A glycine sits exposed on the face of a helix, leaving bare backbone where a side chain would normally stand. It lies within our site, a mostly helical surface on a secreted protein from Xanthomonas.

Here is the target: MYKNRGHLLLSLLLIGAAGPAAANECGLDKPVRVDIPAQMIGSALKEWSRQTGCVVRLDPKITNPGRSQPVQGTLNTQESIYSLLAGAHLEATPTNDYSAGNVATLVFVVDDEQGRYFGERTERIESQITALEHKKKIDKRKLAAYRKKNLDVANTVSAEINRQSHLDPGTRITAVDQLNHIETGLKKMKAQAVASRR

And here is the starting minibinder, 83 residues long: MRRRYYARFDSEDDMRRYARRIHADPEARRYVLVFPYRRDGEYVITLRPKRRDLTPEEREAVLRIFRRFSDPRNPVEPVEEED

Modelled complex:
Amino acid sequence: MYKNRGHLLLSLLLIGAAGPAAANECGLDKPVRVDIPAQMIGSALKEWSRQTGCVVRLDPKITNPGRSQPVQGTLNTQESIYSLLAGAHLEATPTNDYSAGNVATLVFVVDDEQGRYFGERTERIESQITALEHKKKIDKRKLAAYRKKNLDVANTVSAEINRQSHLDPGTRITAVDQLNHIETGLKKMKAQAVASRR
Amino acid sequence: MRRRYYARFDSEDDMRRYARRIHADPEARRYVLVFPYRRDGEYVITLRPKRRDLTPEEREAVLRIFRRFSDPRNPVEPVEEED
């Protein structure tokens, strides 16, 4: 009689202790429990990333993004970052992250002034390509392919903004994904060129 | 040399009309990119060469385009920005 209550309590504790070891795996379409008070957006995004398991990157050119909305409860993961950024003049863009050799959902956060964002980003990529073009031991055919792809993105974005004053979400997502891919490839080529000198 | 042309406008309509005029020019489409946007309460166009390393012919075309779209009624301070 004395041990019956102890055995039942130990069984419940063991079940409870085993259950909560699950890592938060990013799934933009899955429900997630979040508790993020209103705070500076840089801090809010770090906390969102910690609670959801999703990788988030704020465009480093955004130096004063302002404050977030509070987000509390269980809701769709993608909806939770839109709620966090509501009214902040920022756009969350789901994309892939190939930089670590893993496929992970990356949420890239950019200024809603998209002509500035894409204009400056594609210019930085053109500058990186130009700097690499003068190095020995660089695959110039691959670099030319990246230059063409970067220019195709820049032309597409420029034309759509000039035609209709905004980017459709699908065009924006595709453009961000393409530029992420180019930058990952350029970083790899740069690293290989440095290693070859040694 | 100037790496981009940076124009400010008092209204969105003026910015949009000017950007469309540049974008409609066949020479401008060949050699430059046009990015209209709003910045800090101002309406802005950035116009830049499609390539960073320009041949002398490309450089002259870009300068010709910059001169063509310079307008005293829309004064523009050319801005040279680092990477």
């Amino acid at each position: 009689m004395y041990k019956n209550r102890g055995h039942l309590l130990l069984s419940l504790l063991l079940i409870g202790a085993a259950g909560p070891a699950a890592a938060n795996e990013c799934g933009l379409d899955k429900p997630v429990r979040v508790d993020i008070p209103a705070q500076m957006i840089g801090s809010a995004l770090k906390e969102w990333s910690r609670q959801t398991g999703c990788v988030v990157r704020l465009d480093p050119k955004i130096t004063n993004p302002g404050r977030s909305q509070p987000v509390q409860g269980t809701l769709n993961t993608q909806e939770s970052i839109y709620s966090l950024l509501a009214g902040a003049h920022l756009e969350a863009t789901p994309t892939n992250d190939y930089s670590a050799g893993n496929v992970a959902t990356l949420v890239f956060v950019v200024d809603d002034e998209q002509g500035r964002y894409f204009g400056e980003r594609t210019e930085r990529i053109e500058s990186q390509i130009t700097a690499l073009e003068h190095k020995k031991k660089i695959d110039k055919r691959k670099l030319a392919a990246y230059r063409k792809k970067n220019l195709d993105v820049a032309n597409t974005v420029s034309a759509e903004i000039n035609r209709q004053s905004h980017l459709d979400p699908g065009t924006r997502i595709t453009a961000v994904d393409q530029l992420n891919h180019i930058e990952t490839g350029l970083k790899k080529m740069k690293a290989q060129a440095v290693a070859s000198r040694r | 040399m100037r790496r981009r042309y940076y124009a400010r406008f008092d209204s969105e309509d003026d910015m949009r009309r000017y950007a469309r005029r540049i974008h409609a020019d066949p020479e401008a489409r060949r050699y430059v990119l046009v990015f209209p946007y709003r910045r800090d309460g101002e309406y802005v166009i950035t116009l830049r060469p499609k390539r960073r390393d320009l041949t002398p012919e490309e450089r002259e075309a870009v300068l010709r385009i910059f001169r063509r779209f310079s307008d005293p009624r829309n004064p523009v301070e050319p801005v040279e920005e680092e990477d």

That glycine is the target's Gly119. The binder's second strand runs across the site, laying Phe35 against Gly115, Gly119 and Ser158, while its first helix, third strand and loops add contacts around it. As we go, residues numbered above 100 are the target's, and the rest are the binder's unless I say otherwise. All structures and outcomes here come from computation, with no experiment behind them.

Our first candidate changes arginine 20 to isoleucine, arginine 38 to methionine and arginine 51 to histidine. Arg20 grazes Asn162, Arg38 grazes Glu113, and Arg51 rests against the similarly charged Arg147. The binder bearing these mutations is predicted to do far worse than the start. It has no reliable placement on the target, so contacts cannot tell us which mutation is responsible.

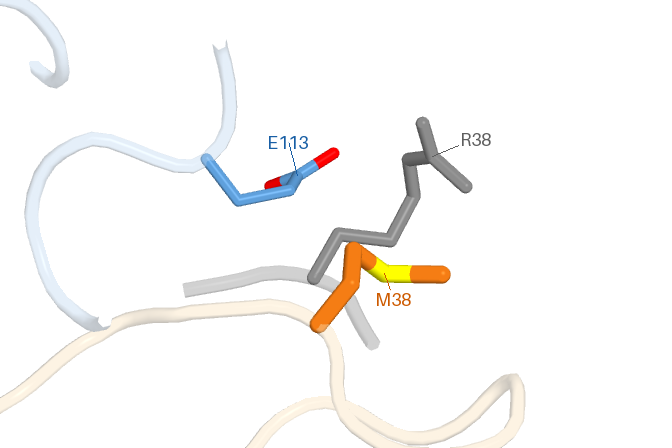
Arginine 38 to methionine beside Glu113, with the old side chain gray, the new one orange and the target blue. Throughout, dashed lines are the polar contacts of just the one model drawn; the text counts only contacts that most of the models share.

Next come alanine 19 to histidine, arginine 48 to tryptophan and aspartate 53 to histidine. Ala19 just reaches Asn162, Arg48 hydrogen-bonds to Thr122 and the Gly119 backbone, and Asp53 lies near Glu133. The modeling suggests that this set greatly loosens binding. No trustworthy complex emerges, and we keep the starting design.

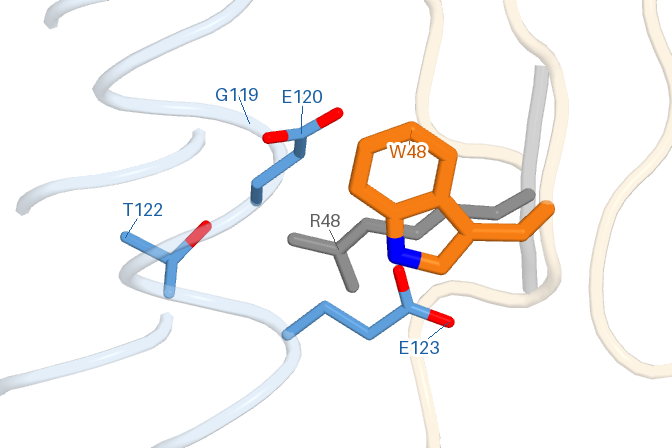
Arginine 48 to tryptophan, with the target's Gly119, Thr122 and Glu123.

Now take arginine 16 to glutamine, tyrosine 37 to glutamate and arginine 48 to tyrosine. Arg16, on the first helix, bonds to Ser165; Tyr37, on the second strand, covers Gly115 and Arg116; Arg48 meets Gly119, Thr122 and Glu123. Given these mutations, the candidate is expected to fall short of the start. Gln16 and Glu37 keep the old partners, while Tyr48 lies on Gly119 and Glu123 and bonds to the Glu120 backbone. These contacts single out no cause.

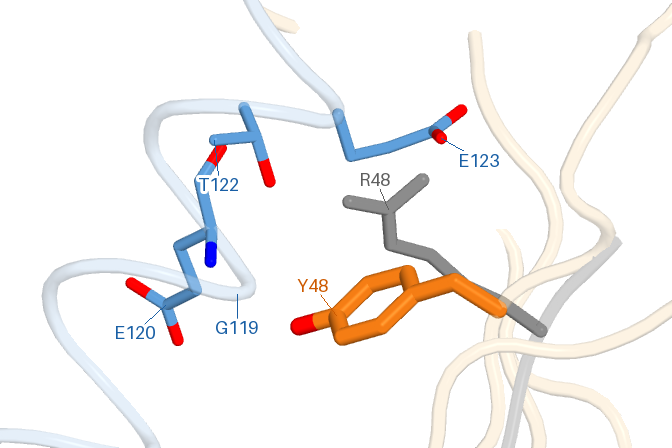
Arginine 48 to tyrosine, with the target's Gly119, Glu120 and Glu123.

What about alanine 19 to leucine, where the first helix brushes Asn162? This leaves the predicted hold looser than at the start. Leu19 presses on Asn162 and new hydrogen bonds form nearby, but the Val34 backbone loses its bond to that asparagine. The extra bulk probably disturbs the strand's seating.

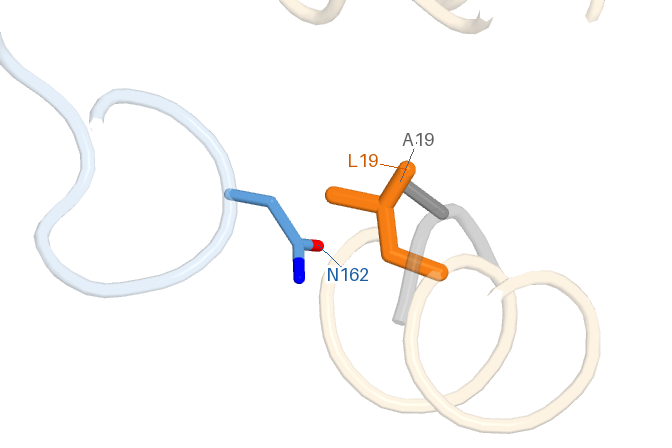
Alanine 19 to leucine beside the target's Asn162.

Here is arginine 48 to tyrosine alone, replacing the third-strand residue that bonds to Gly119 and Thr122. The binder bearing it is predicted to outperform the start, and becomes the best design so far. Tyr48 lies against Gly119 and Glu123, Arg3 and Arg52 gain salt bridges to Glu123, and Arg4 switches to Glu120. A tyrosine ring plausibly suits the flat surface over the glycine. The earlier loss with Tyr48 therefore seems to trace to Gln16, Glu37 or both.

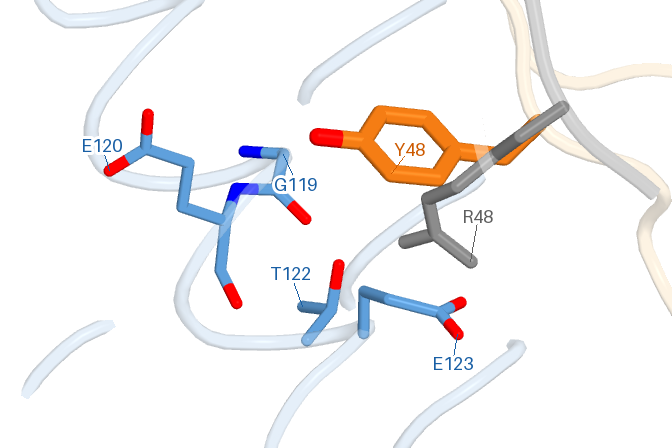
Arginine 48 to tyrosine among the target's Gly119, Glu120, Thr122 and Glu123.

With Tyr48 carried forward, we see tyrosine 37 to leucine, at the contact with Gly115 and Arg116. The modeling suggests much looser binding than for the best design so far, with no dependable docking. A branched side chain may be a poor substitute for a ring that can lie flat across a glycine and alongside an arginine.

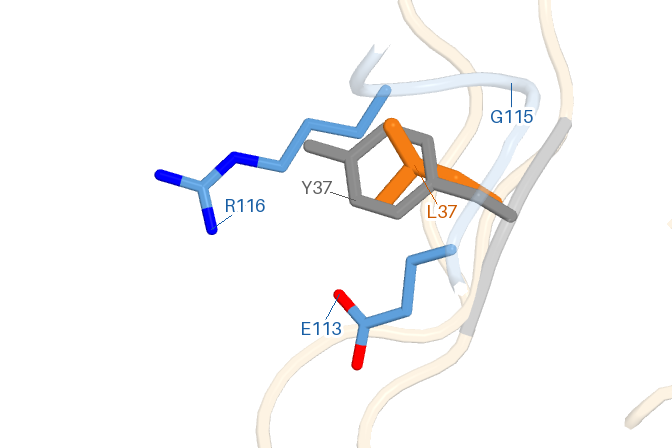
Tyrosine 37 to leucine, with the target's Glu113, Gly115 and Arg116.

Another candidate combines tyrosine 37 to methionine, tyrosine 43 to tryptophan and arginine 52 to histidine. Tyr37 covers Gly115 and Arg116, Tyr43 has no lasting partner, and Arg52, in a loop, pairs with Glu123 and touches Glu126, Ser127 and Thr130. It is expected to fall far short of the best design so far. Met37 keeps the tyrosine's neighbors, Trp43 reaches Asp112, and His52 holds only Glu126. The missing ring or the reduced loop contact could be responsible.

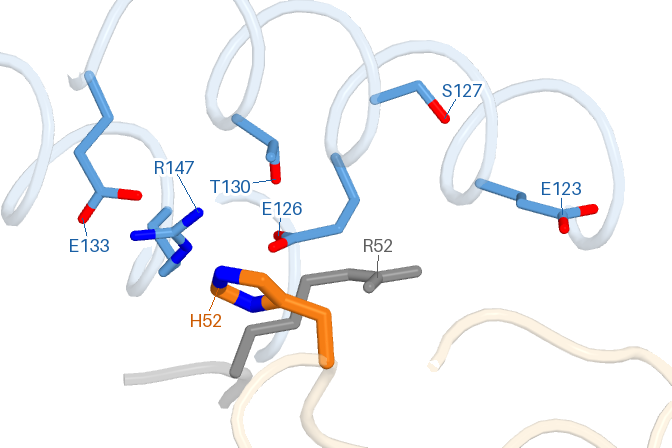
Arginine 52 to histidine, with the target's Glu123, Glu126, Ser127 and Thr130.

Along the second strand, consider valine 34 to asparagine, proline 36 to asparagine and tyrosine 37 to glutamate. The Val34 backbone bonds to Ser158 and Asn162, Pro36 sits on Ile161 and Asn162, and Tyr37 on Gly115 and Arg116. These mutations leave the computed hold far looser, with no convincing bound arrangement. Polar replacements presumably sacrifice close nonpolar packing.

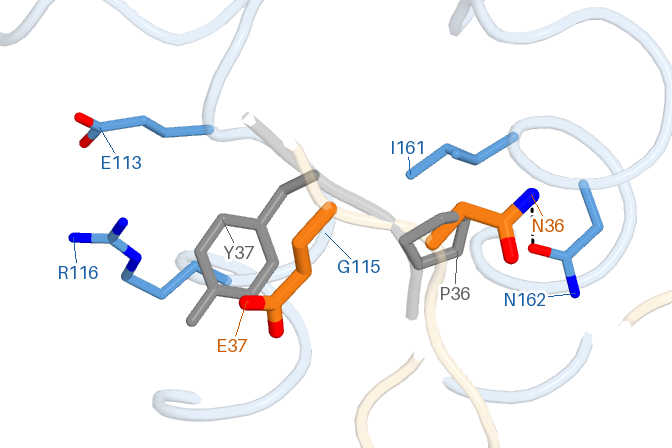
Tyrosine 37 to glutamate and proline 36 to asparagine, with the target's Gly115, Arg116, Ile161 and Asn162.

Then we have histidine 23 to arginine, leucine 33 to arginine and tyrosine 48 back to arginine. His23 touches Ala159 and Asn162, Leu33 touches Ala154 and Asn155, and Tyr48 covers Gly119 and Glu123. This binder is predicted to underperform the best design so far by a wide margin, and its position is uncertain. It undoes a favorable mutation, and the other arginines may add to the cost.

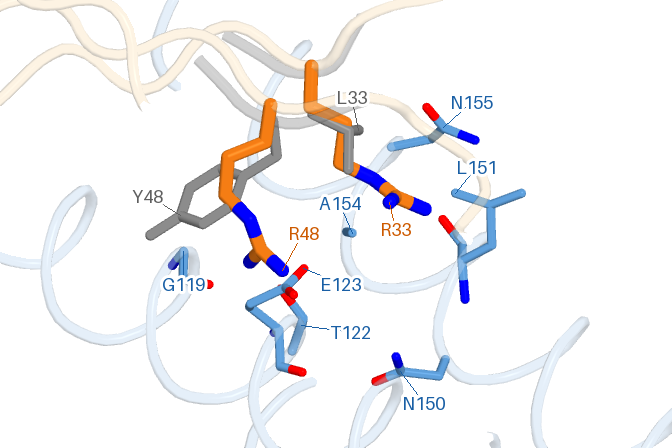
Tyrosine 48 to arginine and leucine 33 to arginine, with the target's Gly119, Glu123, Ala154 and Asn155.

Back at the light contact with Asn162, we have alanine 19 to tyrosine. The modeling suggests that this sharply loosens binding, and it yields no credible complex. Together with the leucine and histidine candidates, that points to a lack of room here.

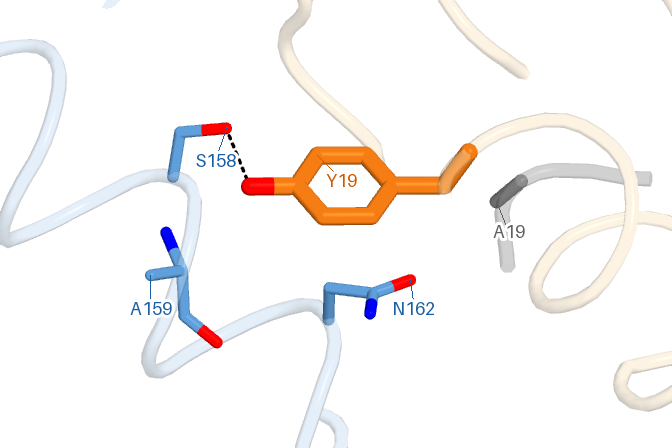
Alanine 19 to tyrosine, with the target's Ser158, Ala159 and Asn162.

The next set is histidine 23 to glutamine, tyrosine 37 to glutamate and arginine 52 to asparagine. Their old contacts include Ala159, Arg116 and Glu123, respectively. The candidate is expected to fall short of the best design so far. Gln23 bonds to Ser158, Glu37 stays on Gly115 and Arg116, and Asn52 keeps Glu126, Ser127 and Thr130 but lacks the bridge to Glu123. Again, Glu37 forms no salt bridge with Arg116, so its charge may offer little in exchange for the ring.

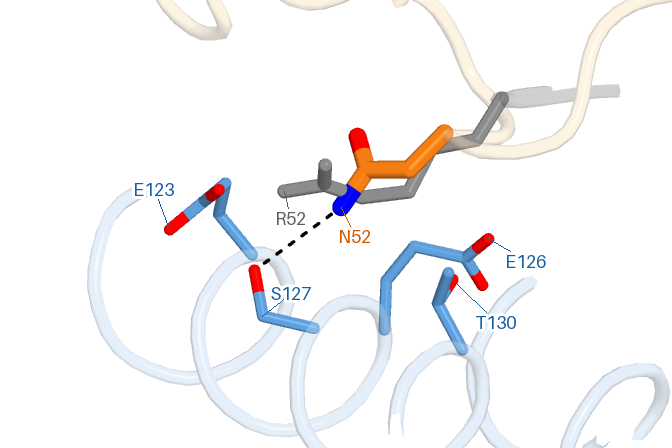
Arginine 52 to asparagine, with the target's Glu123, Glu126, Ser127 and Thr130.

Now leucine 33 to arginine appears by itself, where the strand meets Ala154 and Asn155. It leaves the predicted hold much looser, and the binder cannot be placed with assurance. A long, charged side chain is probably hard to bury against an alanine.

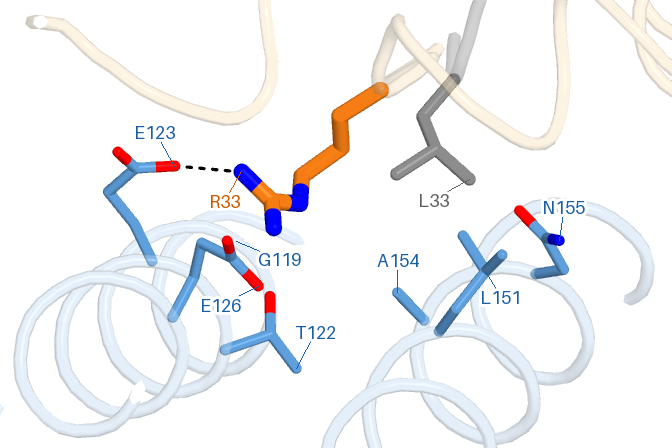
Leucine 33 to arginine, with the target's Leu151, Ala154 and Asn155.

Consider arginine 16 to valine, tyrosine 37 to threonine and lysine 50 to glutamine. Arg16 leans on Ser165, Tyr37 on Gly115 and Arg116, and Lys50 lies along Leu151 while bonding to Asn155. The binder bearing these is predicted to trail far behind the best design so far. There is no reliable interface to inspect, though the result fits the other replacements of Tyr37.

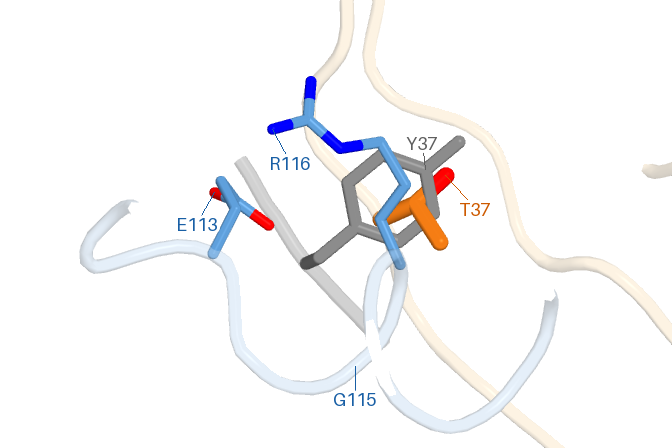
Tyrosine 37 to threonine, with the target's Glu113, Gly115 and Arg116.

We turn to glutamate 12 to arginine, tyrosine 43 to tryptophan and arginine 52 to histidine. Neither Glu12 nor Tyr43 touches the target consistently, while Arg52 spans Glu123, Glu126, Ser127 and Thr130. The modeled complex suggests tighter binding, and we carry all three forward. Arg12 forms a salt bridge with Asp112, Trp43 rests on the same aspartate, and His52 keeps the arginine's neighbors, hydrogen-bonding to Glu123. Trp43 and His52 fared poorly alongside Met37, so keeping Tyr37, adding a positive charge near Asp112, or both probably make the difference.

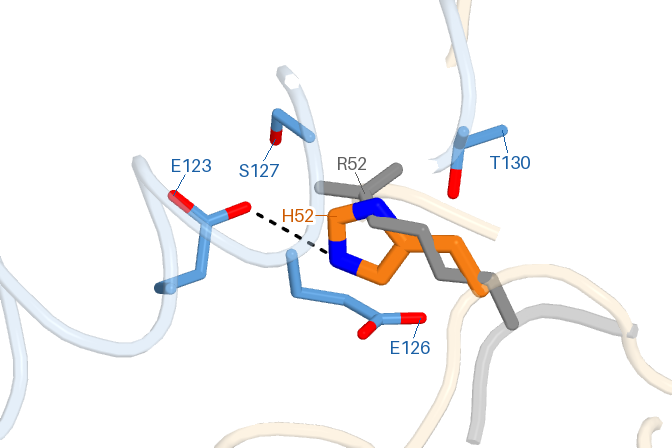
Arginine 52 to histidine among the target's Glu123, Glu126, Ser127 and Thr130.

Near the binder's amino terminus come arginine 2 to alanine, tyrosine 6 to glutamate and alanine 7 to valine. Arg2 skims Glu123 and Ser127, and the other two, on the first strand, have no regular target partner. Given these mutations, the candidate is expected to surpass the best design so far, and it takes that place. None of the new residues steadily touches the target, but Arg3 settles against Glu123, Arg12 bonds to Ser165, and Phe35 regains contact with Ala154. The benefit may be indirect, and we cannot assign it to one mutation.

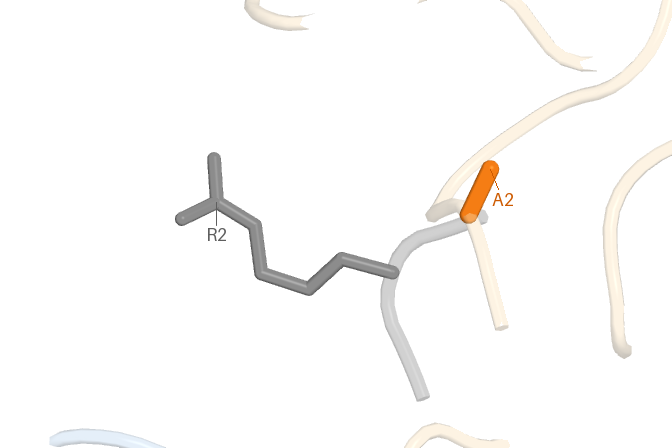
Arginine 2 to alanine, with no target residue close enough to be drawn.

On that background, take arginine 12 to phenylalanine, arginine 16 to histidine and proline 36 to leucine. Both arginines bond to Ser165, and Pro36 sits on Ile161 and Asn162. The mutations leave the modeled hold far looser. Phe12 merely touches Ser165, His16 bonds to the Asn162 backbone, and Leu36 keeps the proline's partners. Meanwhile His23 leaves Ala159 and Val34 loses its bond to Asn162, suggesting a poorer fit around that asparagine.

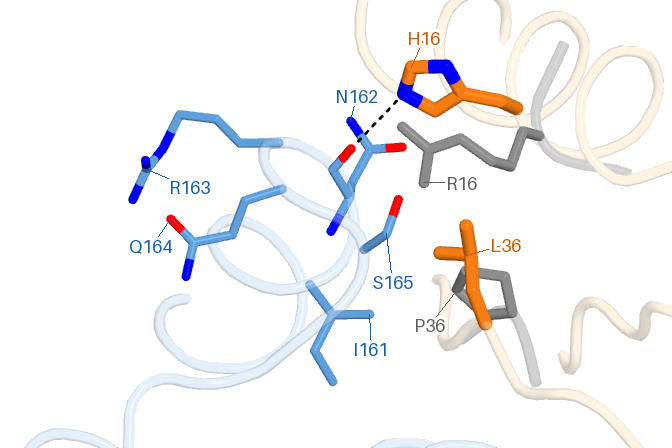
Arginine 16 to histidine and proline 36 to leucine, with the target's Ile161, Asn162 and Ser165.

Now try arginine 12 to leucine, valine 34 to tyrosine and lysine 50 to methionine. Arg12 bonds to Ser165, the Val34 backbone to Ser158 and Asn162, and Lys50 to Asn155. This candidate is expected to fall well below the best design so far. Leu12 loses steady contact, Tyr34 touches Asn162 without the backbone bond to it, and Met50 keeps only Leu151. His23 also loses Ala159 and Asn162, perhaps crowded out by the new ring.

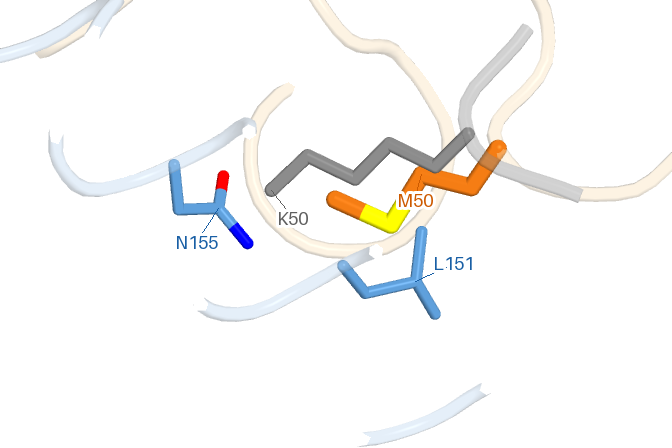
Lysine 50 to methionine, with the target's Leu151 and Asn155.

The best design overall thus carries Ala2, Glu6, Val7, Arg12, Trp43, Tyr48 and His52. It is predicted to bind far better than the start, and its interface is modeled with confidence.

Here is its sequence: MARRYEVRFDSRDDMRRYARRIHADPEARRYVLVFPYRRDGEWVITLYPKRHDLTPEEREAVLRIFRRFSDPRNPVEPVEEED

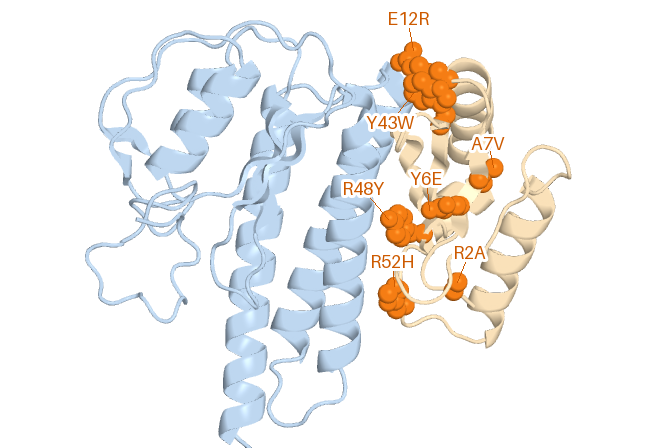
The whole final complex, with the target pale blue, the binder pale orange and the side chains that differ from the start as orange spheres.

So what does this target want? The predictions favor a closely seated second strand: nonpolar Leu33 against Ala154, the Val34 backbone bonded to Ser158 and Asn162, and compact Pro36 on Ile161. They favor rings over the exposed Gly115 and Gly119, with single mutations supporting tyrosine at 37 and 48, while Phe35 looks central but is never varied.

Around that core, the preferred design offers hydrogen-bonding side chains: Arg12 and Arg16 to Ser165, Lys50 to Asn155, and His52 to Glu123 and Ser127. It also sets His23 on Ala159, Trp43 on Asp112, and Arg3 and Arg4 against Glu123 and Glu120, though none of these outer contacts is tested alone. The predictions argue against bulk at 19, arginine at 33, giving up the ring at 37, and mutations that cost the strand its backbone bond to Asn162.